Client: A tryptophan lies on a strand of my target, an HK97 gp10 family phage protein from Paenibacillus, at a site rich in histidines.

The target sequence is: MDRSLLFRHIHLYCDVKRNEATLVPNGWHEKLGVVLIDIVESIPLPFLKEELFRAVIRTLNNCFAKEPPAYPAKDDNPLVGKLGGKNWSAATRGKKLIVINWTKDEGYVVYPTKRGHGGGYHHLTDKGVYIGKELQAEALLNAVQDSLNLSLR

My starting minibinder is: MEVKVEKKEDFYELIIYADNYPDEIIFLAESKEEARELFKKAVKYLPKDALTKEEVEELERRVEKALEE

Modelled complex:
Amino acid sequence: MDRSLLFRHIHLYCDVKRNEATLVPNGWHEKLGVVLIDIVESIPLPFLKEELFRAVIRTLNNCFAKEPPAYPAKDDNPLVGKLGGKNWSAATRGKKLIVINWTKDEGYVVYPTKRGHGGGYHHLTDKGVYIGKELQAEALLNAVQDSLNLSLR
Amino acid sequence: MEVKVEKKEDFYELIIYADNYPDEIIFLAESKEEARELFKKAVKYLPKDALTKEEVEELERRVEKALEE
């Protein structure tokens, strides 16, 4: 199965206090499945429609682009530092997470999340905003903004 | 801890949320049998302090139940 033709998953870590969102694509870990890879891009908040659209497209194109870290959950994962922390807790503290998912049968879906007290993010699957099979800049902006309003940090 | 299984057109998606892991764990499998194998490999690979033995056993039960639906 070529997973890159069937599934793409990116994270938007939104730091409202610093007015910055960091976009991170997925890779595939042979033992842990879908994980994030340490290719990051940051854009300012509030989102500008075309800037968000281009950043999301670039990040989607980077899905599966490199091997993930061997131990993605460990604090020495290079992504931790790129998110601005010395450990996962610090790197994600105060940030909302928005997930953009693509599958062949559903197209693009934007999910809000809530942060558990262990520091992980639970995807609010029943609150997904379906964009459709083609990514359109206006629909993307609206879905991301709605999901940002629904997400809990 | 939560477990969900979703049947997509071309694959099964197994999603696991554990409080002590920084994100949801997501597996993409062509069959339920492959999903089970991916899960078994992941459990052996996780740090020993990420989940207790009791949590692993509970997770195993929930995964099997979710795959049986």

Consultant: That is the target's Trp28, which the binder's third strand and first helix both touch. Every structure and binding effect we discuss is a prediction, not an experimental finding.

Client: For the first round, does editing the binder to Glu24Asp/Lys41Ala weaken or strengthen binding?

Consultant: It strengthens predicted binding, and this becomes the current lead. The shorter loop residue Asp24 keeps a hydrogen bond to target His123 and adds one to His122, while binder Pro22 gains a backbone bond to target Tyr121. Helix position 41 only grazes target Lys31 either way. Neither edit can take sole credit.

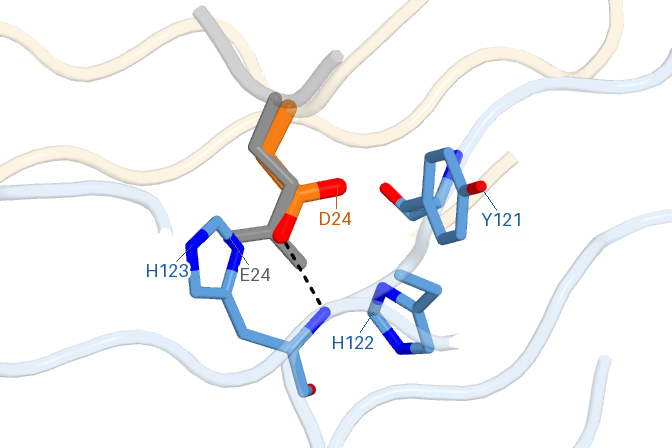
Glu24Asp near target Tyr121, His122 and His123, with the old side chain gray, the new one orange and target residues blue. In every panel, a dashed line is a polar contact in that particular model; a bond that most other predictions lack is treated as absent in the text.

Client: Up, down or flat after Tyr17Ala?

Consultant: Down, in the prediction, so Tyr17 stays. Both residues touch target His122 from the binder's second strand, but a methyl group presumably covers it less well than a ring.

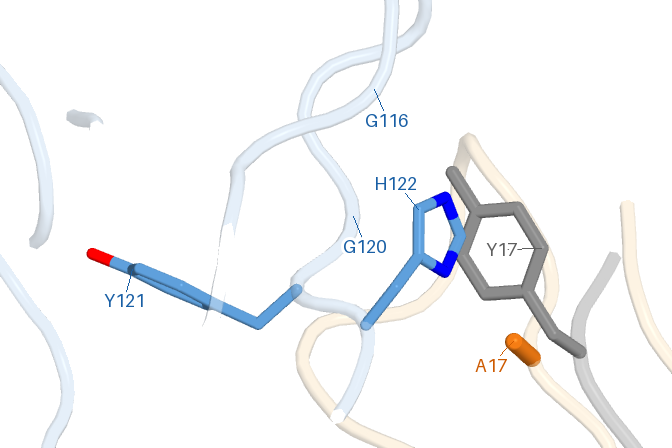
Tyr17Ala beside target Tyr121 and His122.

Client: What happens if we go with Tyr45Ser?

Consultant: Predicted binding gets much weaker. From the first helix, Tyr45 rests against target His29, Lys31, Leu32 and Tyr71 and hydrogen-bonds to the Ala70 backbone. The serine variant cannot be placed reliably; so small a residue probably cannot span that patch.

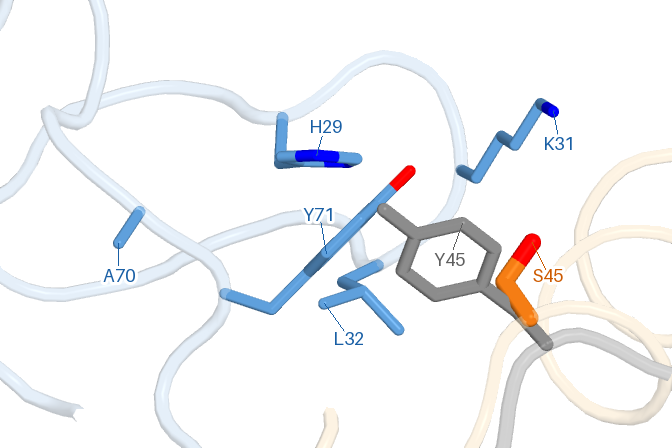
Tyr45Ser among target His29, Lys31, Leu32, Ala70 and Tyr71.

Client: Your verdict on Phe27Leu: help, hindrance or neither?

Consultant: A large predicted help, making it the current lead. On the third strand, Phe27 presses against target Leu32 and Gly33, whereas leucine only brushes them, Trp28 and Lys31. Lighter contact doesn't itself explain the gain, but the ring may be crowding the target's strand.

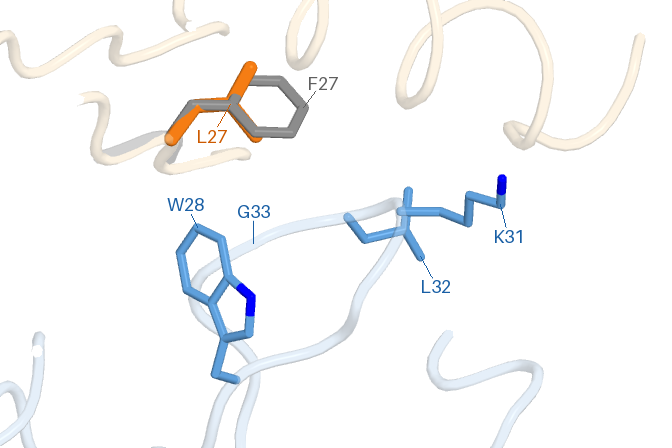
Phe27Leu beside target Trp28, Lys31, Leu32 and Gly33.

Client: My colleague thinks Leu28Met binds more poorly than the current lead. Is that true?

Consultant: Yes, far more poorly, by prediction. Binder Leu28, on the same strand, nestles among target Arg3, Phe7, Trp28 and Val34, with a backbone hydrogen bond to Arg3. Methionine keeps only Phe7 and Trp28, suggesting that leucine's branched shape fills this hollow better.

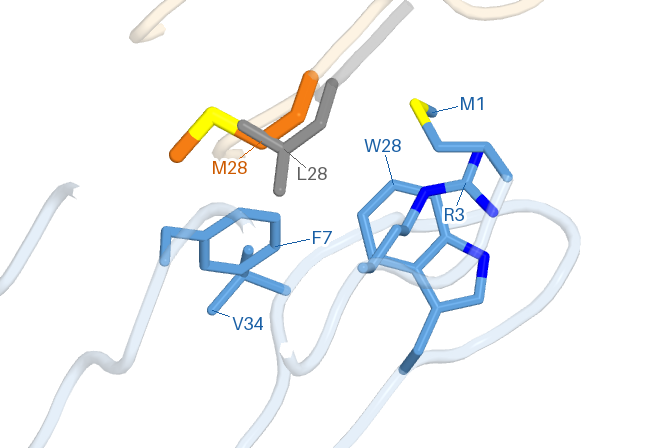
Leu28Met among target Arg3, Phe7, Trp28 and Val34.

Client: Does Pro22Lys weaken or strengthen binding?

Consultant: It sharply weakens modelled binding. Loop residue Pro22 touches target Ala73 and bonds to Tyr121 backbone to backbone. With lysine there is no dependable pose, perhaps because a flexible, charged chain suits this spot badly.

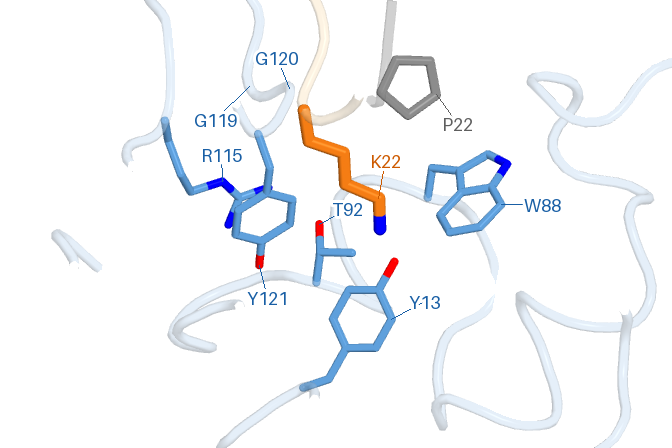
Pro22Lys laid onto the earlier design's pose, near target Trp88, Arg115 and Tyr121.

Client: Up, down or flat with Tyr21His?

Consultant: Predicted binding goes down. In that same loop, Tyr21 leans on target Ala73, while histidine merely skims Gly120. A smaller, more polar ring may fit less well.

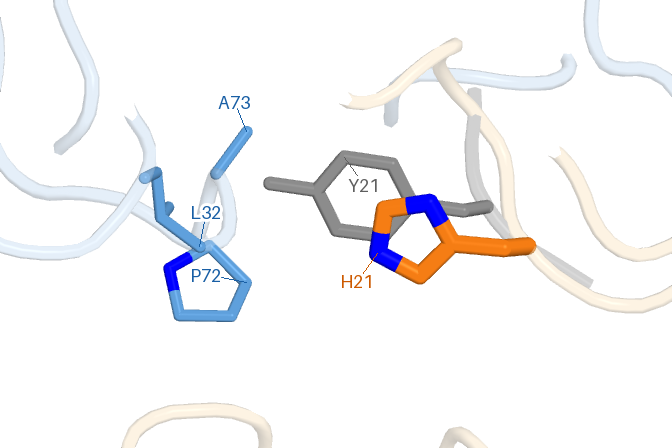
Tyr21His near target Leu32, Pro72 and Ala73.

Client: And what happens with Tyr21Ile?

Consultant: Binding is predicted to weaken, so the current lead stands. Isoleucine also trades target Ala73 for a faint touch on Gly120. Being hydrophobic seems insufficient here; a broad, flat ring may matter.

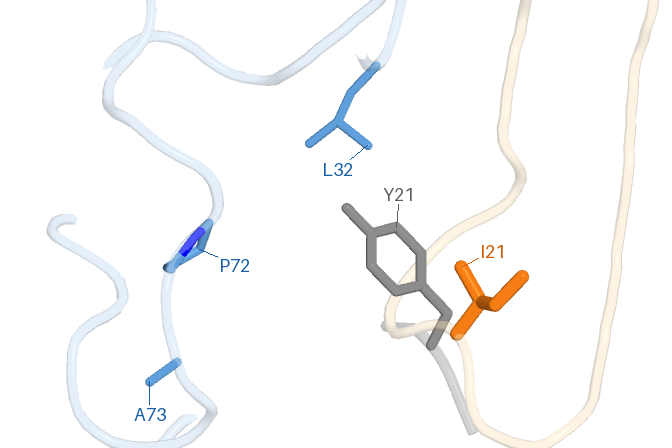
Tyr21Ile near target Leu32, Pro72 and Ala73.

Client: Is Leu27Tyr a help, a hindrance or neither?

Consultant: A major hindrance in the prediction. Leucine sits lightly by target Leu32 and Gly33, and the tyrosine variant has no trustworthy placement. Together with phenylalanine's showing, that suggests too little room for an aromatic ring.

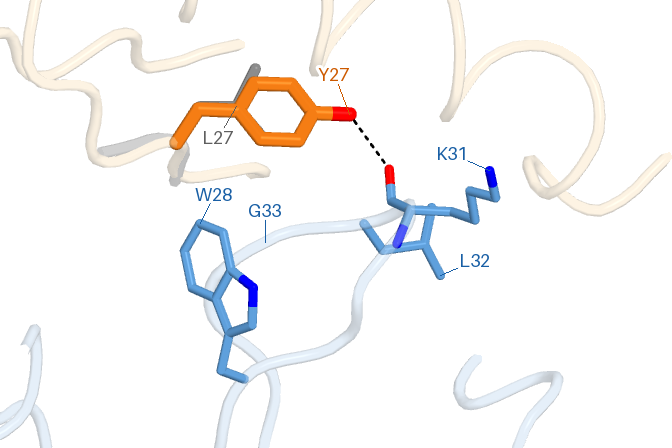
Leu27Tyr beside target Trp28, Lys31, Leu32 and Gly33.

Client: Is my colleague right that Lys8Thr/Asp24Tyr/Ala29Trp binds worse than the current lead?

Consultant: Yes, it is expected to bind far worse, and its pose is uncertain. The edits remove loop residue Lys8's salt bridge to target Glu106, replace the aspartate bonded to target His122 and His123, and add bulk where the third strand grazes target Met1. Any of these could be responsible.

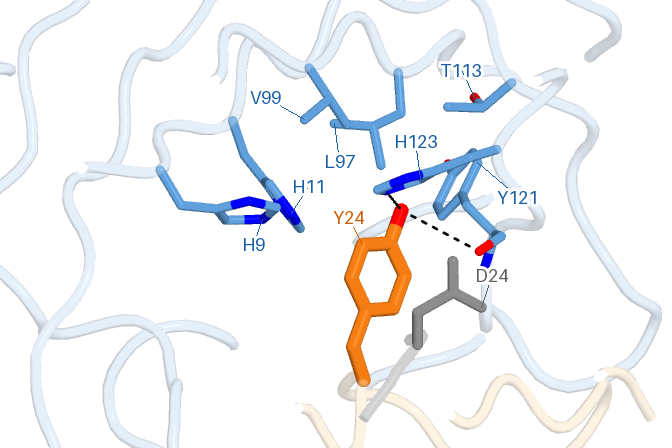
Asp24Tyr near target His9, His11, Tyr121 and His123.

Client: Does Ile15Arg weaken or strengthen binding?

Consultant: It strengthens computed binding and becomes the current lead. Ile15, on the second strand, has no lasting target contact. Arginine reaches across to hydrogen-bond with target Asn101 and His123 and lie against Thr125. Those gains apparently outweigh a lost bond between binder Asp24 and His123.

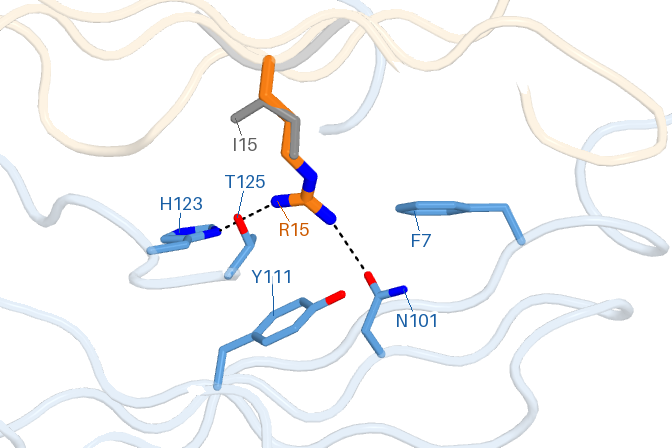
Ile15Arg near target Asn101, His123 and Thr125.

Client: Up, down or flat for Tyr21Phe/Arg36Phe/Val56Ala?

Consultant: Up, by prediction, and all three edits join the current lead. Phe21 leaves target Ala73 and just brushes Tyr71 and Gly120. Helix positions 36 and 56 make no steady target contact before or after. Binder Asp19 rearranges its bonds to the target loop around Gly118, but the contacts don't reveal which edit helps.

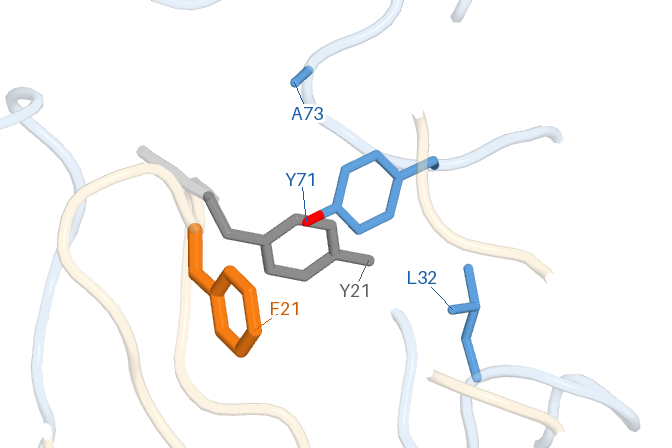
Tyr21Phe near target Leu32, Tyr71 and Ala73.

Client: What happens if we take Pro22Phe/Ala29Gly?

Consultant: Predicted binding is roughly unchanged, so the current lead stays. Phe22 exchanges target Tyr71 and Ala73 for Trp88 and keeps the backbone bond to Tyr121. Position 29 still grazes target Met1. In this pairing, at least, proline looks replaceable by another nonpolar residue.

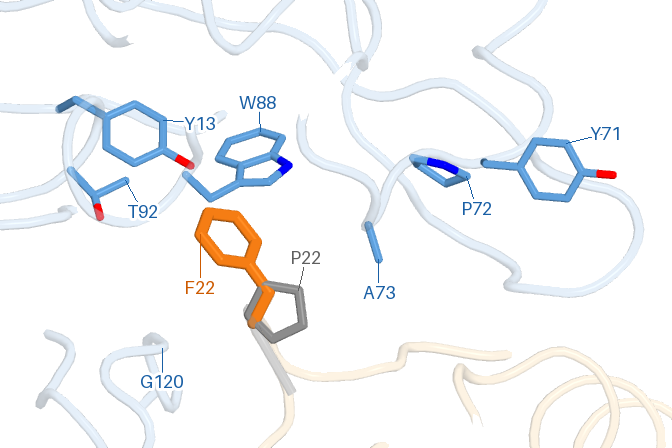
Pro22Phe among target Tyr71, Ala73 and Trp88.

Client: Your verdict on Phe11Lys?

Consultant: A severe predicted hindrance. From its loop, Phe11 sits against target Leu6 and Phe7, while lysine touches only Met1. Binder Lys8 and Glu9 also lose contact with target Asp105. The ring likely anchors this loop on a greasy patch that suits a charge poorly.

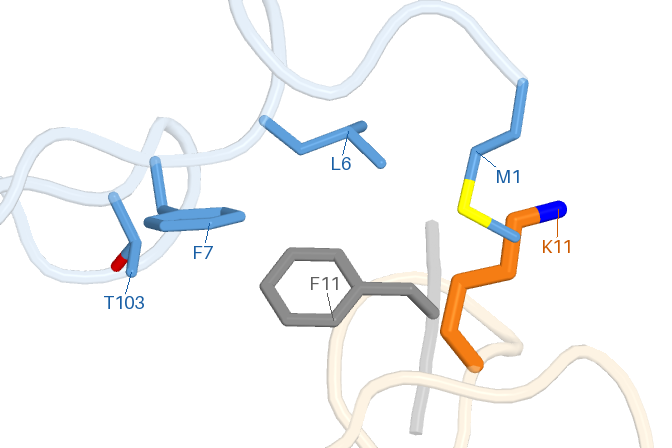
Phe11Lys near target Met1, Leu6 and Phe7.

Client: Does Tyr17Lys bind more poorly than the current lead, as my colleague suspects?

Consultant: Yes, the prediction is much poorer. Tyr17 lies against target Tyr121 and His122; lysine finds no stable partner, and the binder shifts. As with alanine, the missing ring is the likely cause.

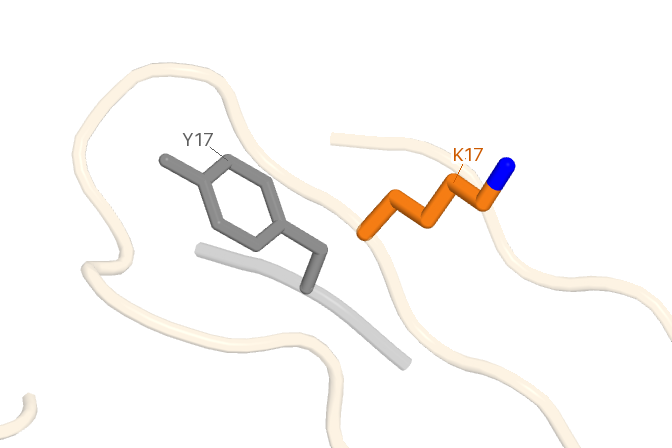
Tyr17Lys with the old binder laid onto the new pose, and no target residue close enough to draw.

Client: Does Asp10Glu/Phe21Tyr weaken or strengthen binding?

Consultant: It weakens predicted binding. Loop residue Glu10 keeps target Leu6 and adds a salt bridge to Lys104, but position 21 no longer brushes target Tyr71, and binder Asp19 loses target His117 and Gly118. Either edit could be at fault; a new salt bridge doesn't guarantee a gain.

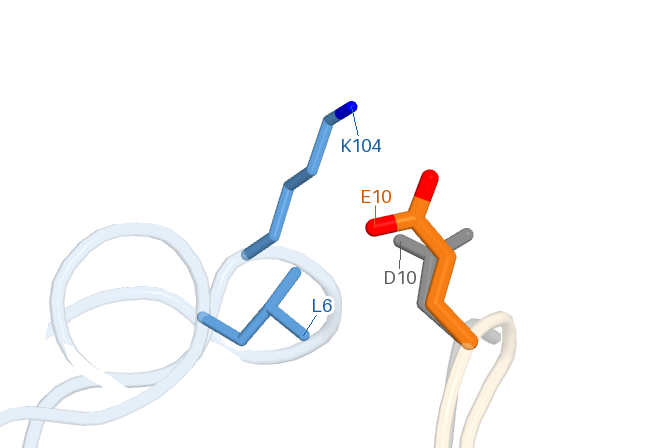
Asp10Glu beside target Leu6 and Lys104.

Client: Up, down or flat with Phe21Tyr/Asp23Tyr/Glu34Ser?

Consultant: Down, as modelled. Loop position 23 swaps hydrogen bonds to target His11 and His123 for contact with Tyr71 and Trp88. Helix position 34 loses its salt bridge to target Arg3, and position 21 remains barely engaged. Binder Pro22 and Asp24 also lose their backbone bonds to target Tyr121. The lost polar links may matter, but no edit is isolated.

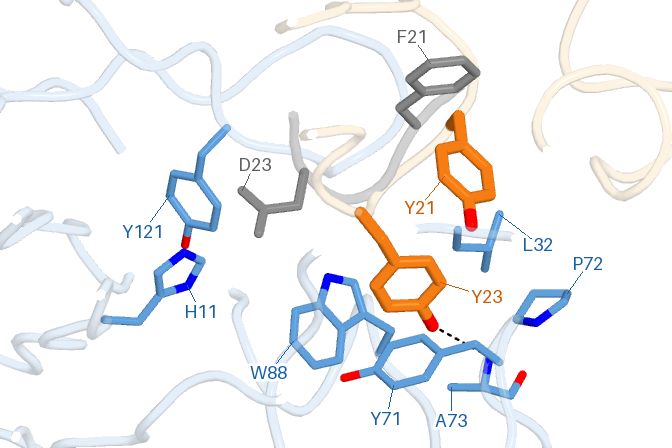
Asp23Tyr and Phe21Tyr near target His11, Tyr71, Trp88 and Tyr121.

Client: What happens if we go with Leu28Lys?

Consultant: Predicted binding falls steeply. Lysine keeps target Phe7 and Trp28 and hydrogen-bonds to His9, but like methionine it loses Arg3 and Val34. An unbranched chain again seems a poor fit, and a charge probably adds to the cost.

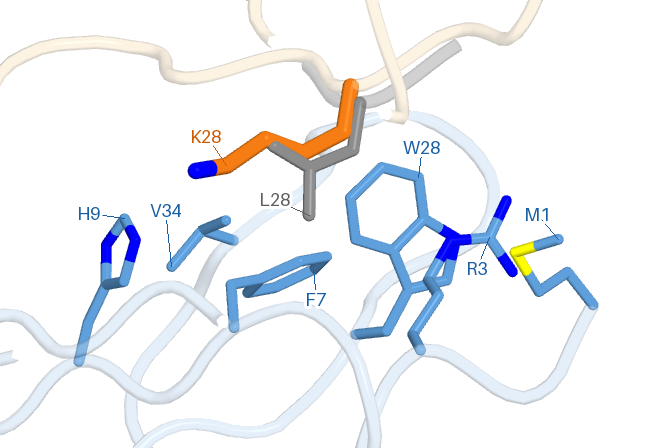
Leu28Lys among target Arg3, Phe7, His9, Trp28 and Val34.

Client: Which design is best overall?

Consultant: The current lead, carrying Ile15Arg/Tyr21Phe/Glu24Asp/Phe27Leu/Arg36Phe/Lys41Ala/Val56Ala. It is predicted to bind far better than the start, with a confidently modelled interface.

Its sequence is: MEVKVEKKEDFYELRIYADNFPDDIILLAESKEEAFELFKAAVKYLPKDALTKEEAEELERRVEKALEE

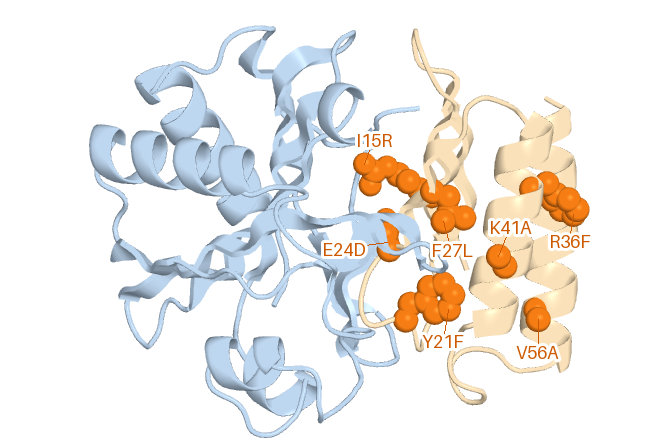
The final complex, with the target pale blue, the binder pale orange and side chains that differ from the start as orange spheres.

Client: So what does this target want from a binder?

Consultant: The predictions favor well-fitted hydrophobic anchors: Phe11 on target Leu6 and Phe7, Leu28 among target Phe7, Trp28 and Val34, Tyr17 on target Tyr121 and His122, and Tyr45 over target His29, Lys31 and Leu32. Position 27 does best with leucine, and position 15 with an arginine reaching target Asn101.

Less certainly, since those edits come in groups, they favor phenylalanine at 21 and aspartates at 23 and 24 facing the target's histidines. They argue against aromatic rings at 27, small residues at 17 or 45, histidine or isoleucine at 21, methionine at 28, and lysine at 11, 17, 22 or 28.